Interviewer: A helical glutamate sits beside a hydrophobic patch on our target, a Rho termination factor-like N-terminal domain-containing protein from Calditrichota.

The target is: MAEYTFAELKKKNVSQLRAIAKEVGIDGSSQMNKEHVLEKICQTLHIDMHVHHEVVGVDKAAIKKQIRELKKERDQYLQDKKPEELRRVRRRIKKLKNKLRSATV

The starting nanobody, numbered sequentially, is: QVQLVESGGGLVQAGGSLRLSCAASGYTSGINFMGWYRQAPGKERELVAGILGGSGTLYYADSVKGRFTISRDNAKNTVYLQMNSLKPEDTAVYYCAAILSGSGGKLYWGQGTQVTVSS

In silico complex, binder last:
């Protein structure tokens, strides 16, 4: 009889995670990558993978807030005719938007 | 239709032990998973220990590994949680839960039993 902690669940390979998912009744696990099947197991069993789930949610909200603040700075730099500052803040906004799209996949 | 009946909760001093029981009845399909969850005031309900119905594989929260033991009596479809070396932070309402075969992973919940650990 095997015993594991939930921390050890994160270290399993995709084949092991798919077997667990199938056993608990999660459909379509054979089509899921490692991160997706782990997330589905945790959602199904109500396991708080606090770092993984909350970090994704908090990162999105924090990133959206940062984009809003940077857009305010962008508008100010445009009005004040500060082209170097404007270019820098536009680059930062673009990087954050790309990070946001990556977190939603 | 499925019923989960918990028992064994109570008041205990830190360092003490309690044994929780959960009897499952009223199901027509197999049980894919049974587990114990707990919810402290102001916190989210968390899985403490679980047992997979097919393989019998056991899972524990890191915070209880080595102190709590989950076990199952297949003849009675009863799951136990032996809680040793109890700490005040273990204080919570403890819920039994199960996933039935064919339910698509849906958890069915018991009513809960209070465990209070005093210092």
């Amino acid at each position: 009889m095997a015993e594991y902690t939930f921390a050890e669940l994160k270290k399993k390979n995709v084949s092991q995670l798919r077997a667990i998912a199938k056993e608990v009744g999660i459909d379509g696990s054979s089509q899921m990558n490692k991160e997706h099947v782990l997330e589905k197991i945790c959602q199904t069993l109500h396991i708080d993978m606090h770092v993984h789930h909350e970090v994704v949610g908090v990162d999105k909200a924090a990133i959206k807030k940062q984009i809003r603040e940077l857009k305010k700075e962008r508008d100010q730099y445009l009005q004040d005719k500060k082209p170097e500052e404007l270019r820098r803040v536009r680059r930062r906004i673009k990087k954050l938007k790309n990070k946001l799209r990556s977190a939603t996949v | 239709q499925v019923q989960l009946v918990e028992s064994g909760g109570g008041l205990v001093q830190a360092g003490g032990s309690l044994r929780l029981s959960c009897a499952a009845s009223g199901y027509t399909s197999g049980i894919n998973f049974m587990g114990w969850y707990r919810q402290a005031p102001g916190k989210e309900r968390e899985l403490v220990a679980g047992i997979l119905g097919g393989s019998g594989t056991l899972y524990y929260a890191d915070s209880v590994k080595g102190r709590f033991t989950i076990s199952r009596d297949n003849a009675k479809n009863t799951v136990y949680l032996q809680m040793n070396s109890l700490k005040p932070e273990d204080t919570a309402v403890y819920y039994c839960a199960a996933i039935l075969s064919g339910s698509g992973g849906k958890l069915y919940w018991g009513q809960g039993t209070q465990v209070t650990v005093s210092s």

How do they meet?

Designer: Every structure and outcome here is computed, not measured. The binder's CDR2 hydrogen-bonds to that glutamate, E23, and pairs backbones with the target's N-terminal strand. Binder F33 and Y37 rest against target L45.

Interviewer: Would G54->V + G105->T make the binder better?

Designer: Probably, yes, and this mutant becomes the reference, the best so far. Binder V54 keeps its backbone hydrogen bond to target E23 and adds packing. In CDR3, T105 settles against target G25, I26 and T44, where glycine offered little. Either side chain may help by filling space.

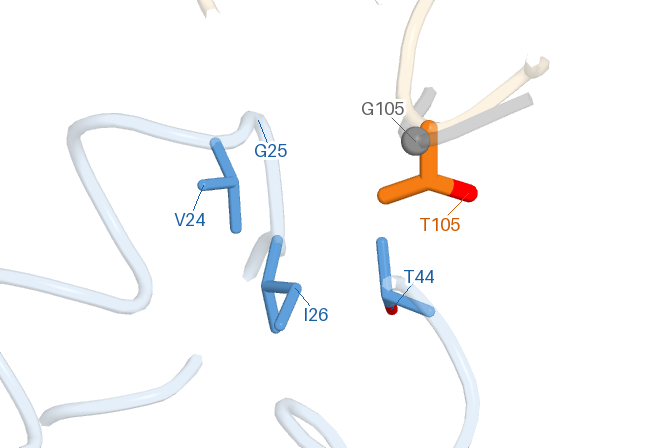
G105->T near target V24, G25, I26 and T44, with the old residue gray, the new orange and the target blue. Each close-up shows one of several predicted models, with close polar atoms joined by dashes; the description keeps to bonds found in a majority of the models.

Interviewer: In the model, does N32->K + L58->I + T105->L tighten or loosen the complex?

Designer: It loosens it. Binder I58 preserves the strand pairing and L105 reaches target V24, but K32 remains peripheral. Binder K65 loses its salt bridge to target E3, and binder E46 approaches target D48, so the cost may be electrostatic.

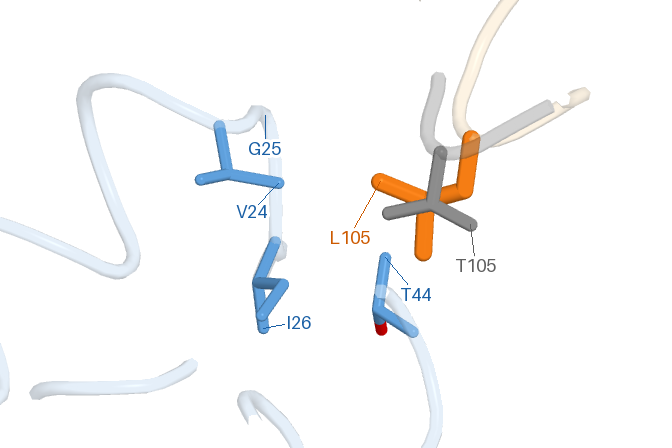
T105->L beside target V24, G25, I26 and T44.

Interviewer: What is the expected affinity change for N32->L + L107->H?

Designer: A decrease. Binder position 32 stays marginal, while H107 in CDR3 only grazes target H46, against which leucine lay snugly. Losing that nonpolar contact may contribute.

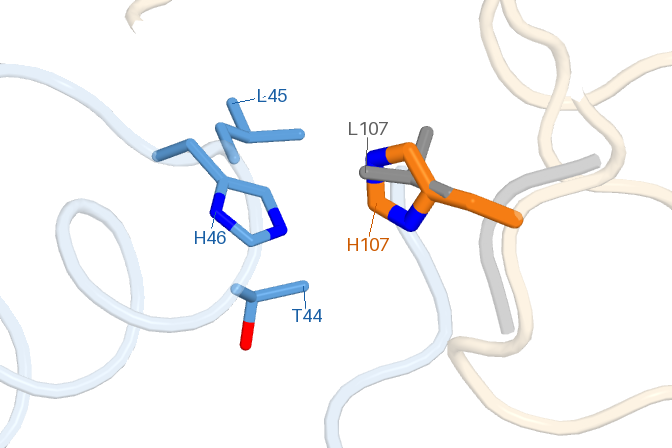
L107->H beside target T44, L45 and H46.

Interviewer: Is S55->T + Y59->S predicted to bind more strongly than the reference, or more weakly?

Designer: Neither, so the reference stays. Binder T55 keeps serine's hydrogen bonds to target E23 and adds packing. The small S59 loses target T5 and I47, but the framework regains contact with target F6, perhaps compensating.

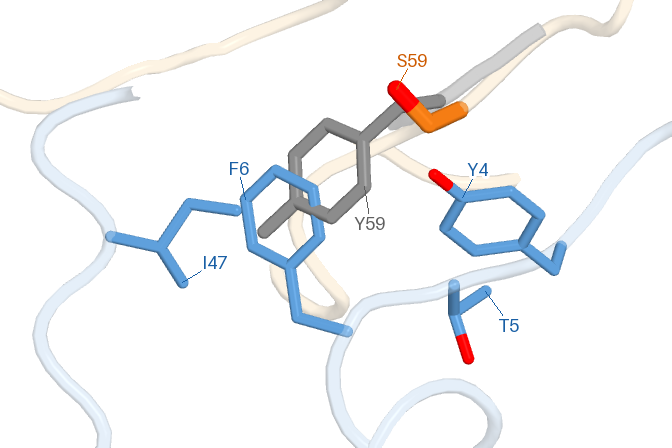
Y59->S among target Y4, T5, F6 and I47.

Interviewer: Could M34->V + V54->R boost binding?

Designer: Yes, it is predicted to, and both edits carry forward. Binder R54 contacts target E23 as valine did, and its positive charge may suit that acid, though no salt bridge appears between them. Binder V34 has no stable target contact, but nearby N32 now leans on target V24. Neither edit can take sole credit.

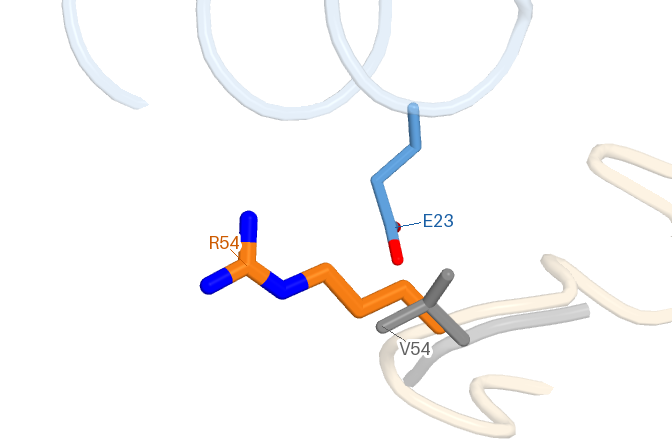
V54->R beside target E23.

Interviewer: Would F33->D + L52->Y + T57->Y improve the binder?

Designer: Probably not; it looks far worse, with no reliable bound arrangement. In the reference, F33 covers target L45, L52 meets target I20 and E23, and T57 meets target A2 and Y4. Charge against a leucine, or crowding by the tyrosines, could be responsible.

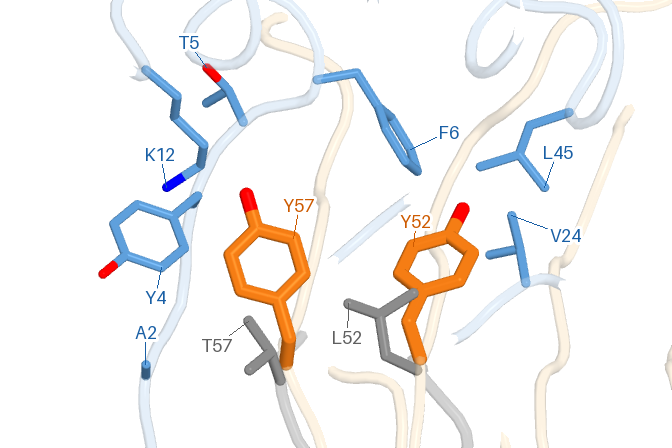
L52->Y + T57->Y laid onto the reference pose, near target A2, Y4, F6, V24 and L45.

Interviewer: Does L58->W + I99->Y tighten or loosen the modelled complex?

Designer: It loosens it greatly, leaving the binder's placement uncertain. Binder L58 lay along the target strand and I99 against target V24. Larger rings may not fit, but there are no trustworthy new contacts to confirm that.

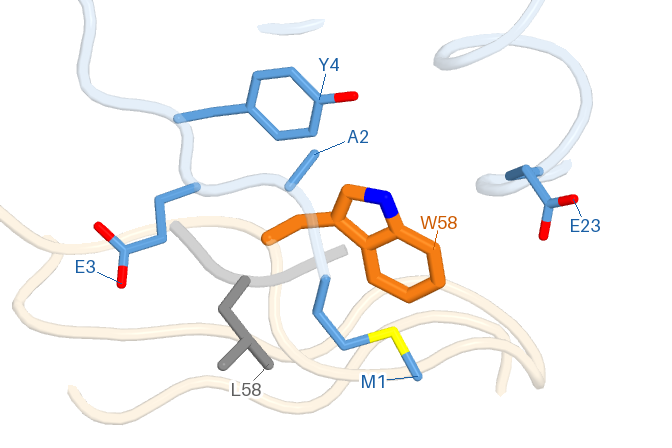
L58->W near target M1, A2, E3, Y4 and E23.

Interviewer: What affinity change is expected for F33->V + S103->Q?

Designer: A large decrease. Binder V33 still reaches target L45 and adds V24, but binder L52 and R54 stop packing against target E23. Since binder position 103 stays off the interface, I suspect that removing the ring disturbs the seating.

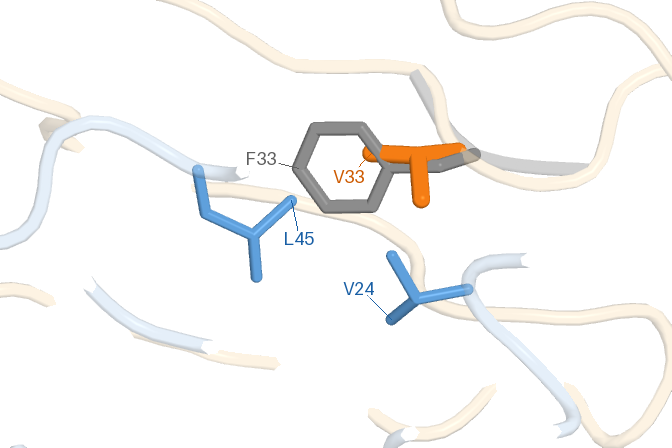
F33->V beside target V24 and L45, with the old binder laid onto the new pose.

Interviewer: Which better describes L58->D + T105->N, a stronger binder or a weaker one?

Designer: A far weaker one, by prediction. Binder D58 pairs with the backbone of target E3 instead of A2 and Y4, and leucine's packing disappears. An acid may sit poorly beside that glutamate. Binder N105 also loses target I26, and binder S55 loses its side-chain bond to target E23.

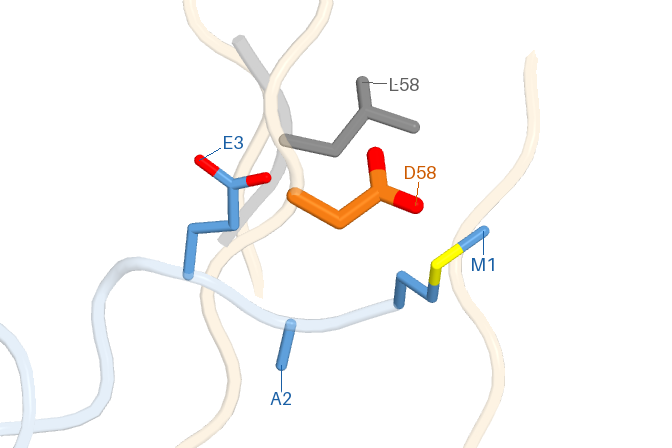
L58->D beside target M1, A2 and E3.

Interviewer: Could F33->Y + T57->H + G104->L strengthen binding?

Designer: No, predicted binding falls. Binder Y33 and H57 keep their predecessors' partners, and L104 only skims the target. Binder D62 loses its hydrogen bond to target T5, but the contacts single out no edit.

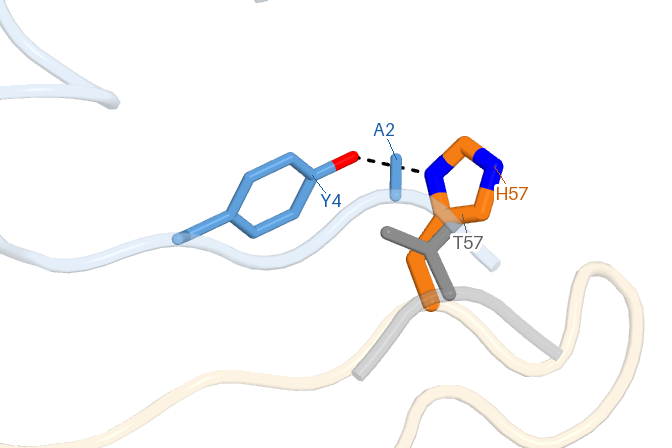
T57->H beside target A2 and Y4.

Interviewer: Would N32->L + L58->G + Y59->M make a better binder?

Designer: Probably, yes, and this mutant becomes the reference. Binder G58 keeps the backbone bonds to target A2 and Y4 without a side chain. M59 retains target Y4 and F6 while trading L9 and K12 for L45, and binder L32 rests on target V24. Flexible methionine may suit this hydrophobic patch, though its effect isn't isolated.

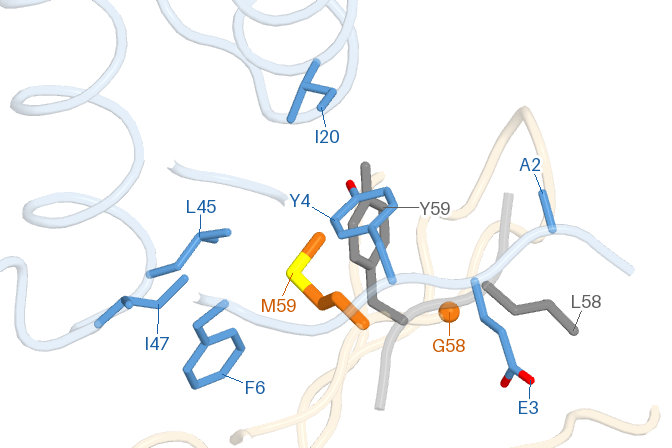
Y59->M + L58->G among target A2, Y4, F6, L45 and I47.

Interviewer: In the model, does F33->R + M59->P + I99->L tighten or loosen the complex?

Designer: It loosens it sharply, and no dependable pose emerges. The replaced residues cover target Y4, F6, V24 and L45. Arginine brings charge to that nonpolar surface, and proline could distort the binder's pairing strand.

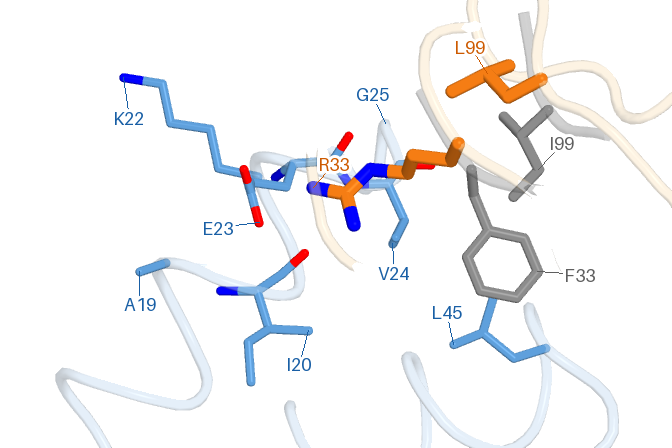
F33->R + I99->L laid onto the reference pose, near target I20, E23, V24 and L45.

Interviewer: How is affinity expected to change with G56->E + L107->H?

Designer: It drops steeply. Yet binder E56 brushes target M1 and A2 as glycine did, and H107 still meets target H46. The contacts don't explain this loss.

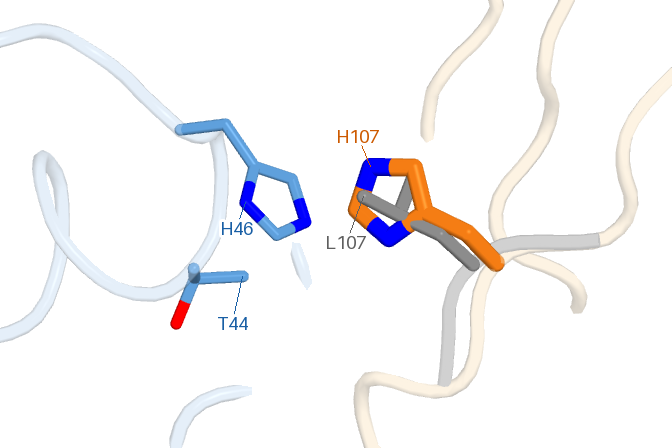
L107->H beside target T44 and H46.

Interviewer: Is S55->L + L107->H stronger or weaker than the reference?

Designer: Far weaker, in the prediction. Leucine lacks serine's hydroxyl, and binder position 55 loses its hydrogen bonds to target E23, which binder L52 also leaves. H107 shifts from target H46 to T44. Releasing the glutamate is a plausible cost, but the histidine may share the blame.

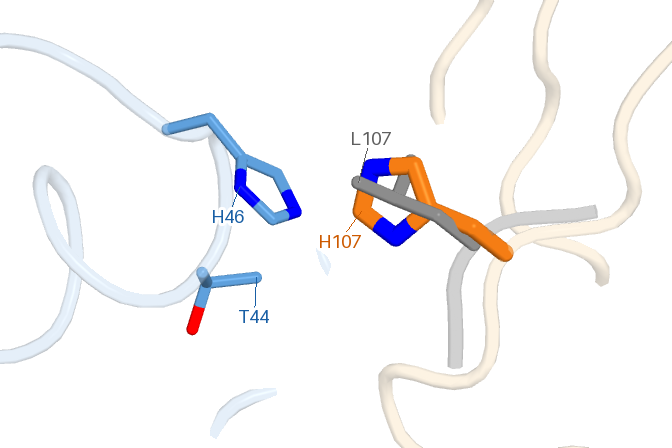
L107->H with target T44 and H46.

Interviewer: Could G53->L + G56->E + L107->H boost affinity?

Designer: No, predicted binding stays level, and the reference stands. Still, adding G53->L offsets the large loss seen with the other two edits. Binder L53 only grazes target E23, while neighboring R54 regains a backbone hydrogen bond to it, which may explain the recovery.

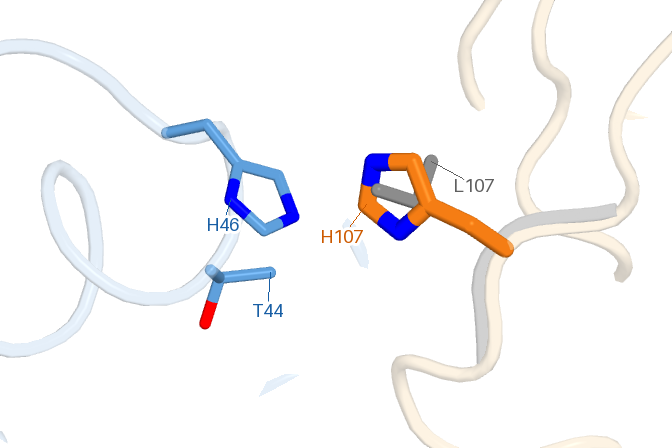
L107->H near target T44 and H46, with the old binder laid onto the new pose.

Interviewer: Would G56->E + K106->R be an improvement?

Designer: Probably not; it looks worse. Binder position 56 stays at the fringe, and neither lysine nor arginine at 106 holds the target. Binder F33 loses target V24, so the effect may be indirect.

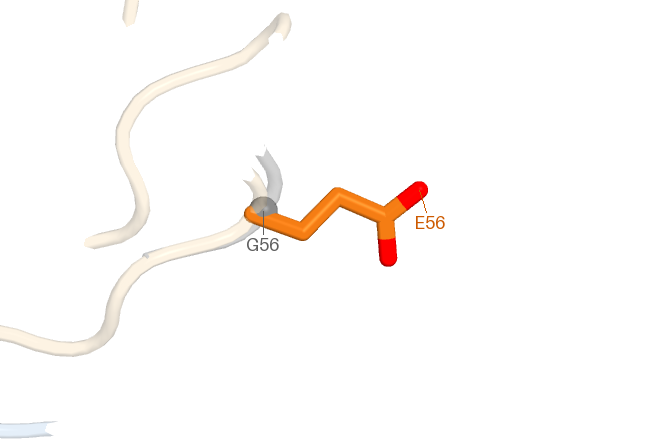
G56->E, with no target residue close enough to draw.

Interviewer: Does R54->D + G58->M + L107->R tighten or loosen the computed complex?

Designer: It loosens it. Binder M58 adds packing on target M1 and E3, and R107 hydrogen-bonds to the backbone of target T44. However, D54 puts negative charge near target E23, and repulsion may outweigh those gains.

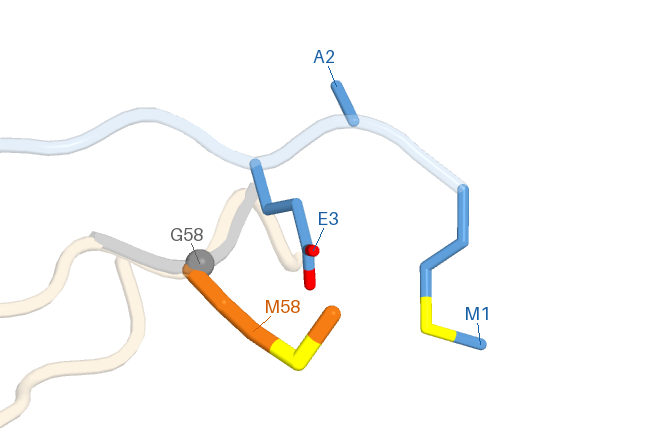
G58->M beside target M1, A2 and E3.

Interviewer: What is the expected affinity change for L32->Y + G56->Q + L107->F?

Designer: A large decrease, with no credible placement of the binder. The leucines lay against target V24 and H46, where rings may be too bulky, and replacing glycine could strain CDR2. These remain guesses.

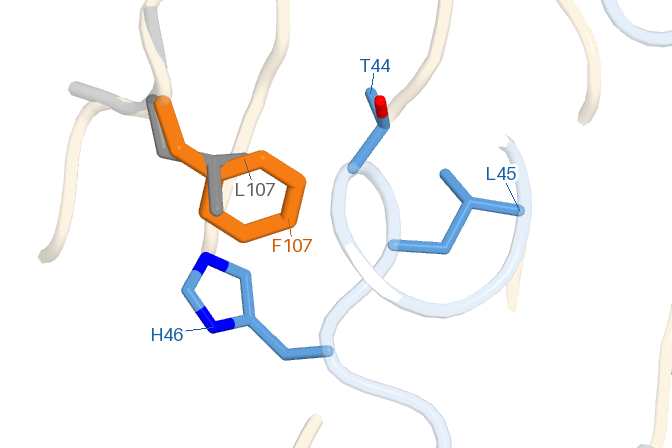
L107->F beside target T44, L45 and H46.

Interviewer: Which design is best overall?

Designer: The one carrying N32->L + M34->V + G54->R + L58->G + Y59->M + G105->T, predicted to be far better than the start.

Its sequence is: QVQLVESGGGLVQAGGSLRLSCAASGYTSGILFVGWYRQAPGKERELVAGILGRSGTGMYADSVKGRFTISRDNAKNTVYLQMNSLKPEDTAVYYCAAILSGSGTKLYWGQGTQVTVSS

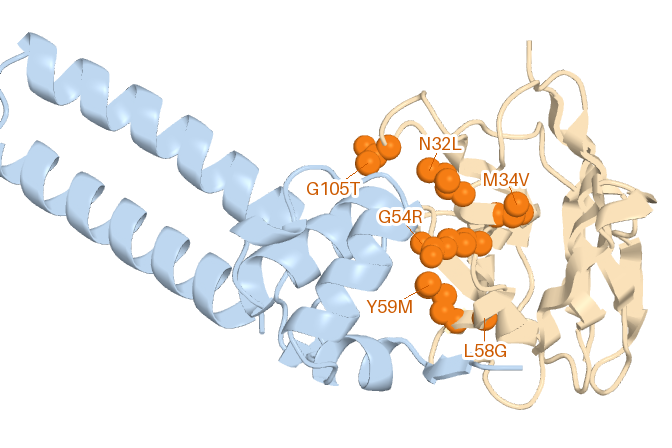
The final complex, with the target pale blue, the binder pale orange and side chains that differ from the start as orange spheres.

Interviewer: What does this target want from a binder?

Designer: The predictions favor backbone pairing from binder positions 58 and 60 to target A2, Y4 and F6, with glycine sufficient at 58. They favor nonpolar side chains over target F6, V24 and L45, supplied by binder L32, F33, M59 and I99. Near target E23, they favor a small hydroxyl side chain at binder position 55 and arginine over aspartate at 54. Binder T105 and L107 cover target I26, T44 and H46.

They disfavor replacing binder F33, placing acids at 54 or 58, and adding rings at 52, 57, 58, 99 or 107. Those edits all come in combinations, so each warning is an inference.